Designing an antibody against a DUF2249 domain

The surface this antibody covered was made of two helical stretches and the proline-rich loops leading into them, with aromatic and aliphatic side chains lying next to charged and polar ones. It belongs to a DUF2249 domain-containing protein from a Gammaproteobacteria bacterium, and the sequence used may be only one domain of that protein. Every structure and outcome here was computed, and none was measured.

The target: MLDEKFFDASEMEPPAPFEQALSLLAELRPGEYLRMAHRMIPWPLLEYCQQRNLEHRVQSGETAKYDILFWYKQDTDRISHLFRGEP

The starting antibody Fv: VH: QVQLPESGPRLVKPSETLSLTCSVSGESISSSRYSWTWIRQHPGKGLEWIGNINYDGSTYYSPSLKTRLTISIDTSKNQFYLRLNSATAADTAVYYCARARVFRDDDGEPYSYRLVWGQGTTVTVSS VL: DIVMTQSPLSLPVTPGEPASISCRSSQSLLSEYDYYTLDWYLQKPGQSPQLLIYLAIVQDSGVPDRFSGSGSGTYFTLKISRVEAEDVGVYYCMQSVEYPLTFGQGTKVEIK

Antibody residues carry H: for the heavy chain or L: for the light chain, and target residues have no prefix. Numbering runs sequentially along each chain and follows no antibody scheme.

In the starting model, the light chain's first binding loop, CDR-L1, lay across Pro14, Pro15, Phe18, Met40 and Pro44. CDR-L2 also covered Phe18 and Pro44, along with Glu19, Leu22 and Tyr48, and the framework residue L:Tyr54 hydrogen-bonded to Gln51. The heavy chain's CDR-H3 set a phenylalanine against Trp43 and Pro44 and two arginines against Glu47. A script chose the swaps, and each variant was built on and compared with the reference, the best design up to that point.

(1) H:F103M with L:Y36M left the modelled interface about level with the starting design. In CDR-H3, H:Phe103 had rested on Trp43 and Pro44; methionine kept Trp43 and met Glu47 in place of Pro44. In CDR-L1, L:Met36 covered Pro15 as the tyrosine had. A flexible, nonpolar side chain could apparently stand in for either ring, but neither swap was kept.

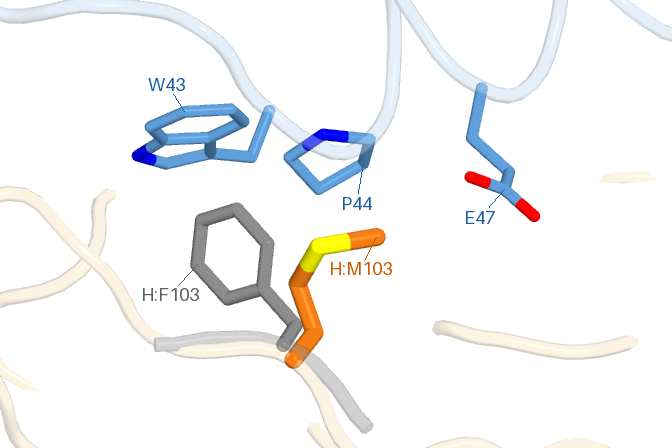
H:F103M beside Trp43, Pro44 and Glu47, with the old side chain in gray, the new one in orange and target residues in blue. The close-ups each come from a single predicted structure, whose polar contacts are dashed; some don't hold up in repeat predictions, and the text doesn't count them.

(2) H:F103V with L:E32Y/Y35M underperformed in silico. The model could not place this variant reliably, so its new contacts were unknown. Valine is much shorter than the phenylalanine that had reached Trp43 and Pro44, and methionine lacks the flat face that L:Tyr35 had offered to Phe18 and Pro44. Either loss might have mattered, while L:Glu32 had only grazed Met40.

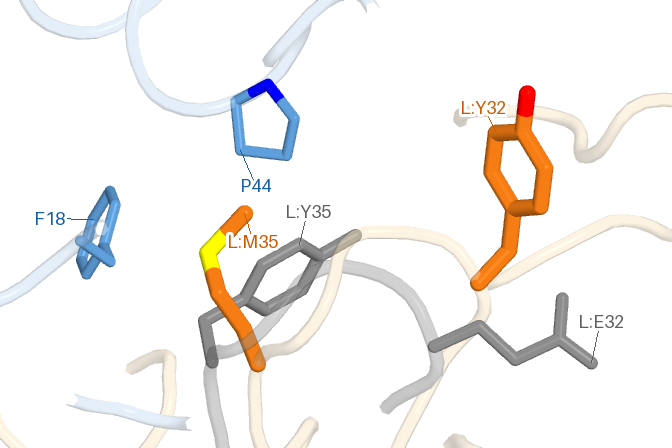
L:Y35M and L:E32Y, shown with Phe18 and Pro44.

(3) With H:F103Y/Y113R, the modelled interface deteriorated, and no dependable binding arrangement emerged. One swap added a hydroxyl to the ring lying on Trp43 and Pro44. The other put an arginine where H:Tyr113 had brushed Glu47. Opposite charges attract, but Glu47 already had H:Arg101 and H:Arg114 as partners, so more positive charge may have had little to offer.

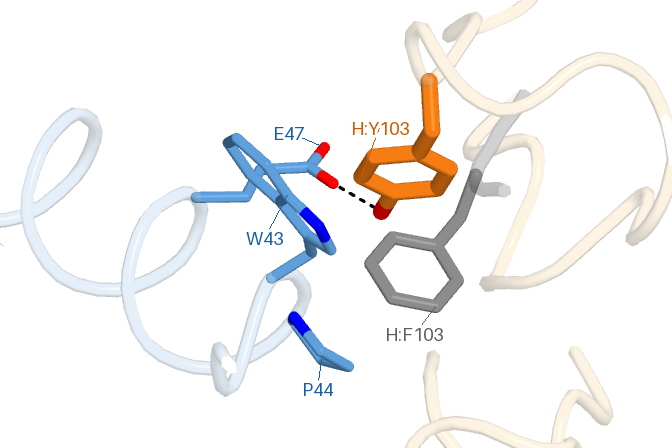
H:F103Y with Trp43, Pro44 and Glu47.

(4) L:Y33F/L55H was inferior by the score, and its position on the target was uncertain. L:Tyr33, which had leaned on Met40, lost only its hydroxyl. The bigger chemical change came in CDR-L2, where a polar histidine replaced the leucine lying against Phe18 and Pro44. That greasy spot may suit leucine better, though the two swaps were never separated.

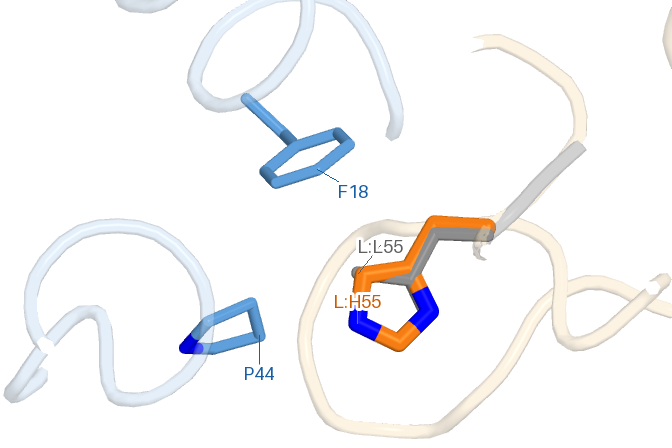
L:L55H next to Phe18 and Pro44.

(5) L:L30P/Y36K also fell short of the reference in silico, with no trustworthy placement. These CDR-L1 residues had covered Pro14 and Pro15, respectively. Proline restricts the backbone of a loop, and lysine brings a charge that a proline ring cannot pair with. Both were plausible ways to spoil the fit.

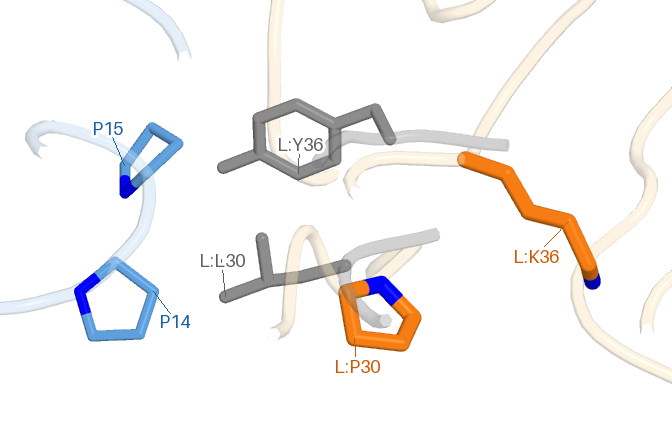
L:Y36K and L:L30P near Pro14 and Pro15, with the variant laid onto the earlier design's pose.

(6) H:R101G with L:Y35W made no real difference to the score. Glycine gave up the packing and salt bridge between H:Arg101 and Glu47. Meanwhile, the larger ring of L:Trp35 kept Phe18 and Pro44 and extended to Pro42. A gain may have offset a loss, or both changes may have mattered little. The starting design remained the reference.

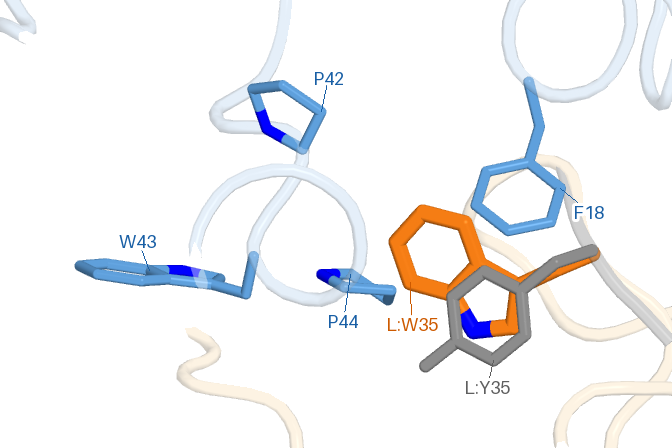
L:Y35W among Phe18, Pro42, Trp43 and Pro44.

(7) The modelled interface deteriorated with H:R101L/R104A and L:Y35L, and the model settled on no convincing complex. Leucine could not form H:Arg101's salt bridge to Glu47, but variant 6 had done without it. H:Arg104 had only skimmed Trp43. Suspicion therefore fell on L:35, which lost its ring against Phe18 and Pro44 as in variant 2, although the heavy-chain swaps could not be cleared.

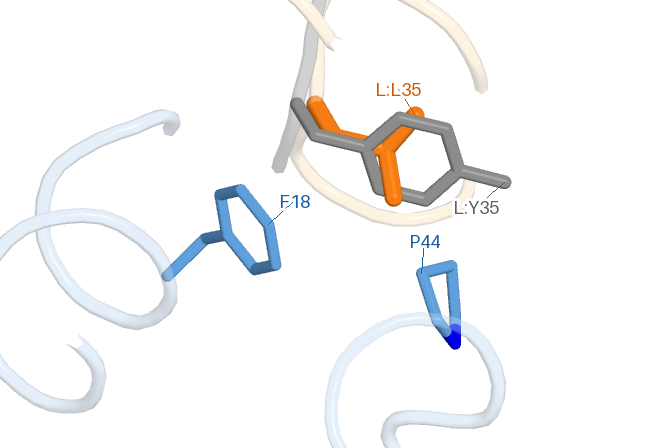
L:Y35L beside Phe18 and Pro44.

(8) L:E32F/Y35H roughly tied with the reference in silico and was not adopted. L:Phe32 stayed as remote from Met40 as the glutamate had been, and L:His35 preserved the contacts with Phe18 and Pro44. Elsewhere, L:Tyr33 settled against Trp43 and Pro44, and H:Phe103 reached Glu47. Variants with tryptophan or histidine at L:35 had now held level while those with methionine or leucine had slipped, suggesting a preference for an aromatic ring.

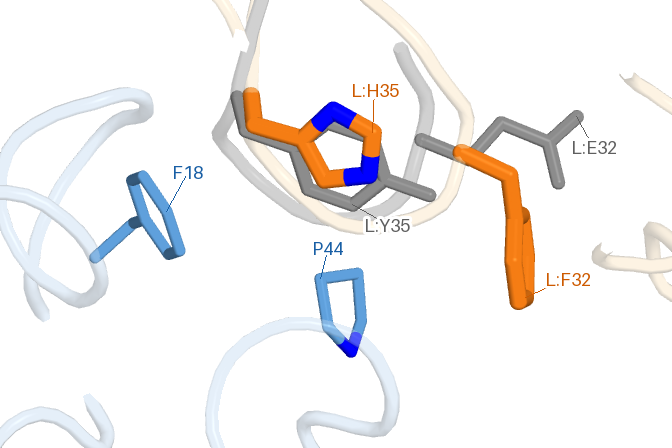
L:Y35H and L:E32F, shown with Phe18 and Pro44.

(9) L:D34E/T37V/I57L outperformed the starting design in silico. In CDR-L1, L:Asp34 had packed against Pro14. Glutamate, one carbon longer, kept that contact, added Met40 and formed a salt bridge with Arg39. L:37 had no lasting target contact before or after, and L:Leu57 held Phe18 and Glu19 but let go of Leu22. The framework's L:Ser72 met Pro15, while H:Phe103 left Trp43. The acid's extra reach was the most visible explanation, though it was not tested alone. All three swaps went into the new reference.

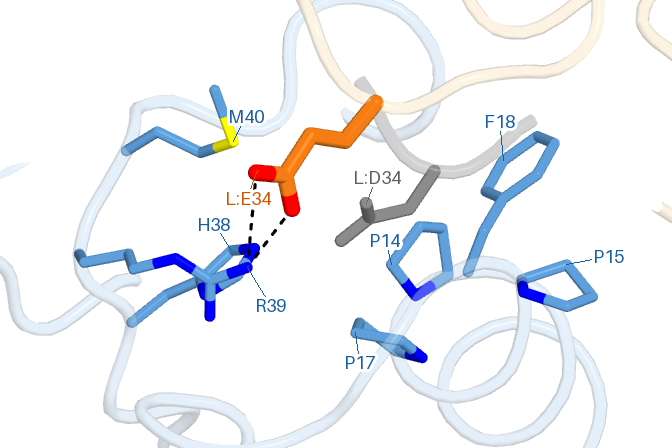
L:D34E with nearby target residues, including Pro14, Arg39 and Met40.

(10) L:Y33H/E34L/Y36K was far inferior by the score and could not be positioned with confidence. Leucine removed the charge that had paired with Arg39, and lysine again displaced L:Tyr36, which in this reference covered both Pro14 and Pro15. L:Tyr33 had by now only a faint contact with Met40, making the other two swaps the likelier causes.

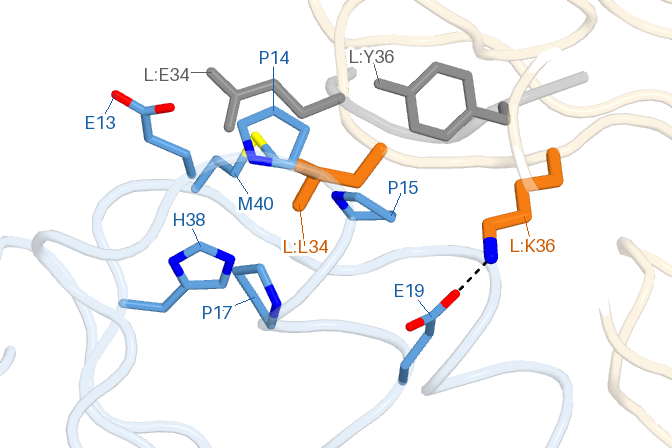
L:E34L and L:Y36K in the region of Pro14, Pro15 and Met40.

(11) Under L:E34F/Y36F, the modelled interface deteriorated sharply, again without a reliable placement. L:Phe36 kept the kind of ring that had covered Pro14 and Pro15 and shed only a hydroxyl, whereas L:Phe34 was bulky and had no charge for Arg39. Together with variant 10, this suggested that hydrophobic bulk was a poor substitute for the glutamate, with the caveat that both variants also changed L:36.

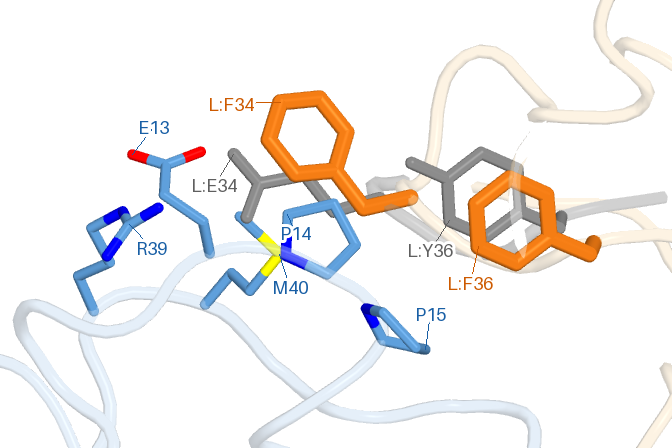
L:E34F and L:Y36F near Pro14, Pro15, Arg39 and Met40.

(12) H:Y113R with L:E34G/S61T underperformed in silico. L:Gly34 lost Arg39 and Met40 and merely grazed Pro14 and Pro15, and L:Ser72 came away from Pro15. H:Tyr113 had hydrogen-bonded to Glu47 in this reference, but the arginine only brushed Pro44 and made no salt bridge. In CDR-L2, L:Thr61 gained a faint touch on Gln51 where serine had no steady contact. Losing two specific polar pairings probably outweighed such marginal additions.

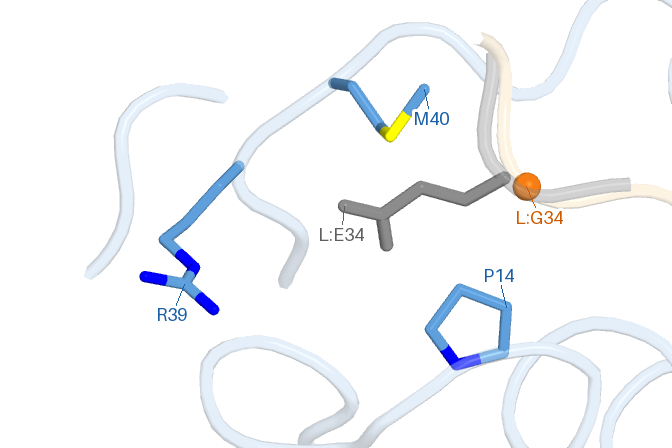
L:E34G with Pro14, Arg39 and Met40.

(13) L:L57Q/V58P landed far below the reference by the score, and the model found no credible fit. L:Leu57 had lain against Phe18 and Glu19, and L:Val58 against Phe18, Leu22 and Tyr48. Glutamine brought a polar amide to this mostly nonpolar patch, and proline may have bent CDR-L2 away from it.

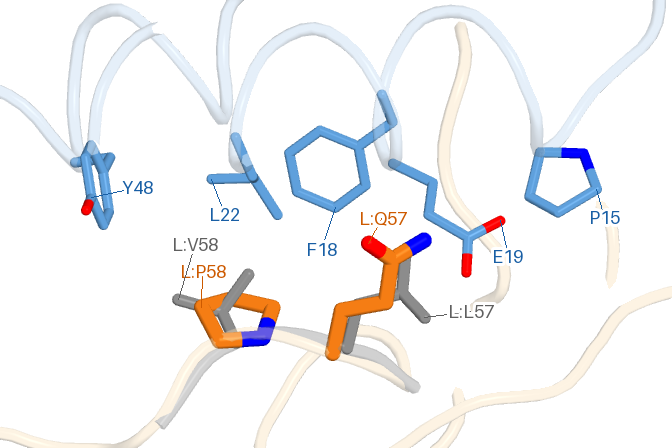
L:L57Q and L:V58P near Phe18, Glu19, Leu22 and Tyr48, with the variant laid onto the earlier design's pose.

(14) With L:Y33M/Q59R, the modelled interface improved. L:Met33 lightly touched Met40, Ile41 and Trp43, where tyrosine had grazed only Met40. In CDR-L2, the slight contact of L:Gln59 with Arg52 became a backbone hydrogen bond with L:Arg59, and H:Phe103 returned to Trp43. Two arginines cannot form a salt bridge, so any benefit at L:59 more likely came from local geometry than from charge. Both swaps were carried forward in the new reference.

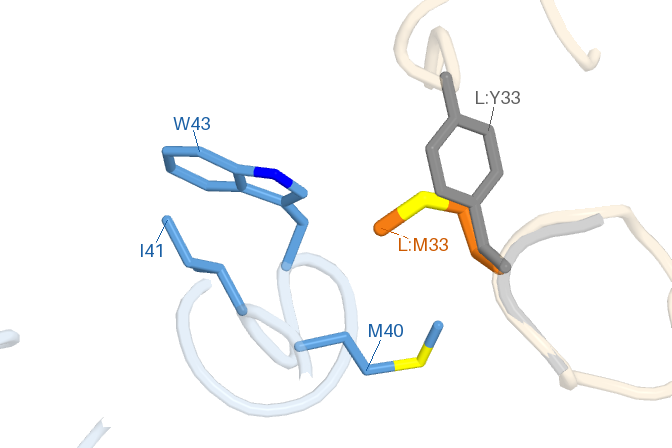
L:Y33M alongside Met40, Ile41 and Trp43.

(15) H:R114Y with L:R59L was inferior by the score. H:Arg114 had made a salt bridge to Glu47 and a hydrogen bond to Gln51, and tyrosine made no lasting contact at all. L:Leu59 dropped the backbone hydrogen bond and only skimmed Arg52. H:Arg101 also lost its salt bridge to Glu47, and H:Phe103 slipped off Trp43. This polar side of the site seemed poorly served by uncharged, greasier replacements.

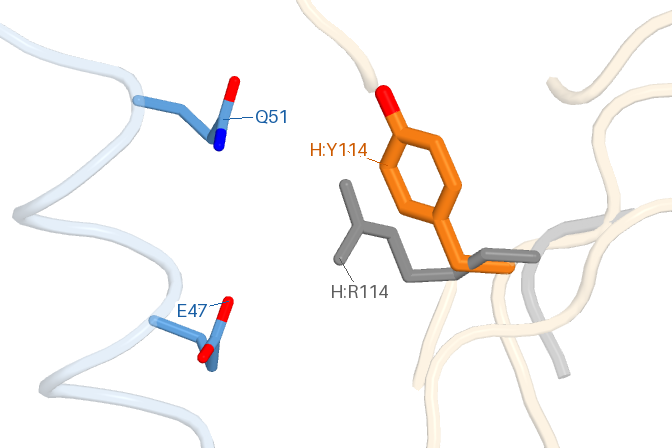
H:R114Y beside Glu47 and Gln51.

(16) H:R33K with L:V58A outperformed the reference in silico by a wide margin. In CDR-H1, H:Lys33 just reached Glu47, where the arginine had made no steady contact. L:Ala58 kept valine's partners, Phe18, Leu22 and Tyr48, while H:Phe103 lost Trp43. A smaller side chain may have let CDR-L2 sit more comfortably, but the contacts did not explain so large a gain or show which swap produced it. This variant became the reference.

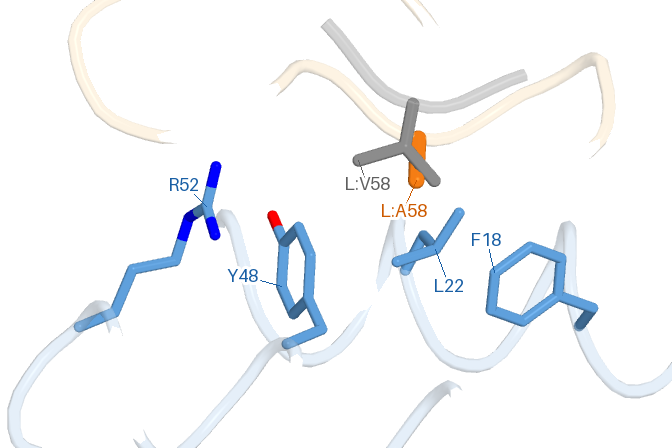
L:V58A among Phe18, Leu22, Tyr48 and Arg52.

(17) L:D60A/L101A underperformed in silico. L:Asp60 in CDR-L2 had lightly touched Gln51 and Arg52, and alanine kept only the touch on Arg52. L:101, in CDR-L3, had no steady target contact in either form, yet L:Ala58 lost Leu22. A weaker attraction to Arg52 or poorer support for the loops was possible, though the contacts left the cause open.

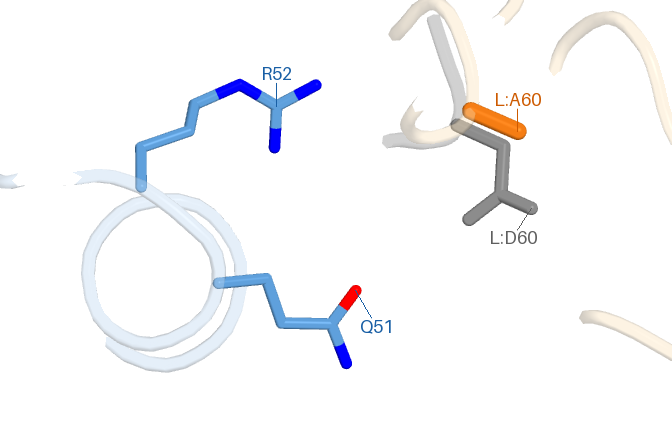
L:D60A next to Gln51 and Arg52.

The best design overall was variant 16, which carried H:R33K and L:Y33M/D34E/T37V/I57L/V58A/Q59R. Its interface was predicted with confidence, and it was far superior to the starting design by the score.

Its sequence: VH: QVQLPESGPRLVKPSETLSLTCSVSGESISSSKYSWTWIRQHPGKGLEWIGNINYDGSTYYSPSLKTRLTISIDTSKNQFYLRLNSATAADTAVYYCARARVFRDDDGEPYSYRLVWGQGTTVTVSS VL: DIVMTQSPLSLPVTPGEPASISCRSSQSLLSEMEYYVLDWYLQKPGQSPQLLIYLALARDSGVPDRFSGSGSGTYFTLKISRVEAEDVGVYYCMQSVEYPLTFGQGTKVEIK

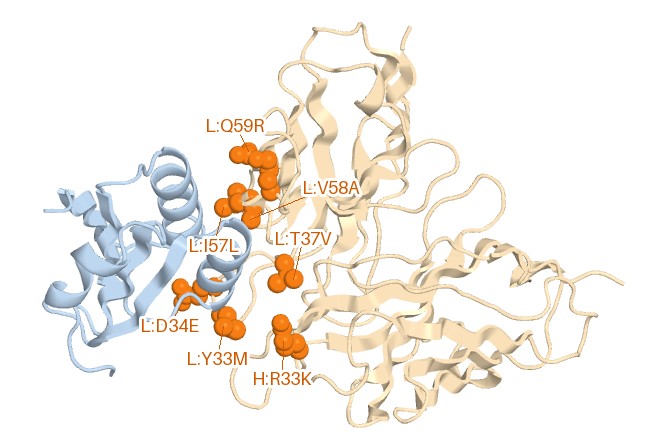
The whole final complex, with the target in pale blue, the antibody in pale orange and side chains that differ from the start as orange spheres.

What the predictions favored against this target was a snug, mostly nonpolar cover for Phe18 and the prolines, with polar partners around it. Because swaps always came in groups, each preference remains an inference. Phe18 and Pro44 were served by an aromatic ring at L:35 and leucine at L:55. Leucine at L:57 and a small alanine at L:58 covered Phe18 and its helical neighbours, while L:Leu30 and L:Tyr36 lay over Pro14 and Pro15. Around that core, the models favored glutamate at L:34, long enough to reach Arg39, and arginine at H:114 for Glu47 and Gln51. H:Arg101 also paired with Glu47 but looked more dispensable, and L:Arg59 supplied a backbone hydrogen bond with Arg52.

The predictions argued against removing the acid at L:34 or the ring at L:35, and against lysine at L:36, polar side chains at L:55 or L:57, proline at L:30 or L:58, and a further arginine at H:113. They also counselled care in trimming residues that hardly met the target, such as L:Asp60 and L:Leu101.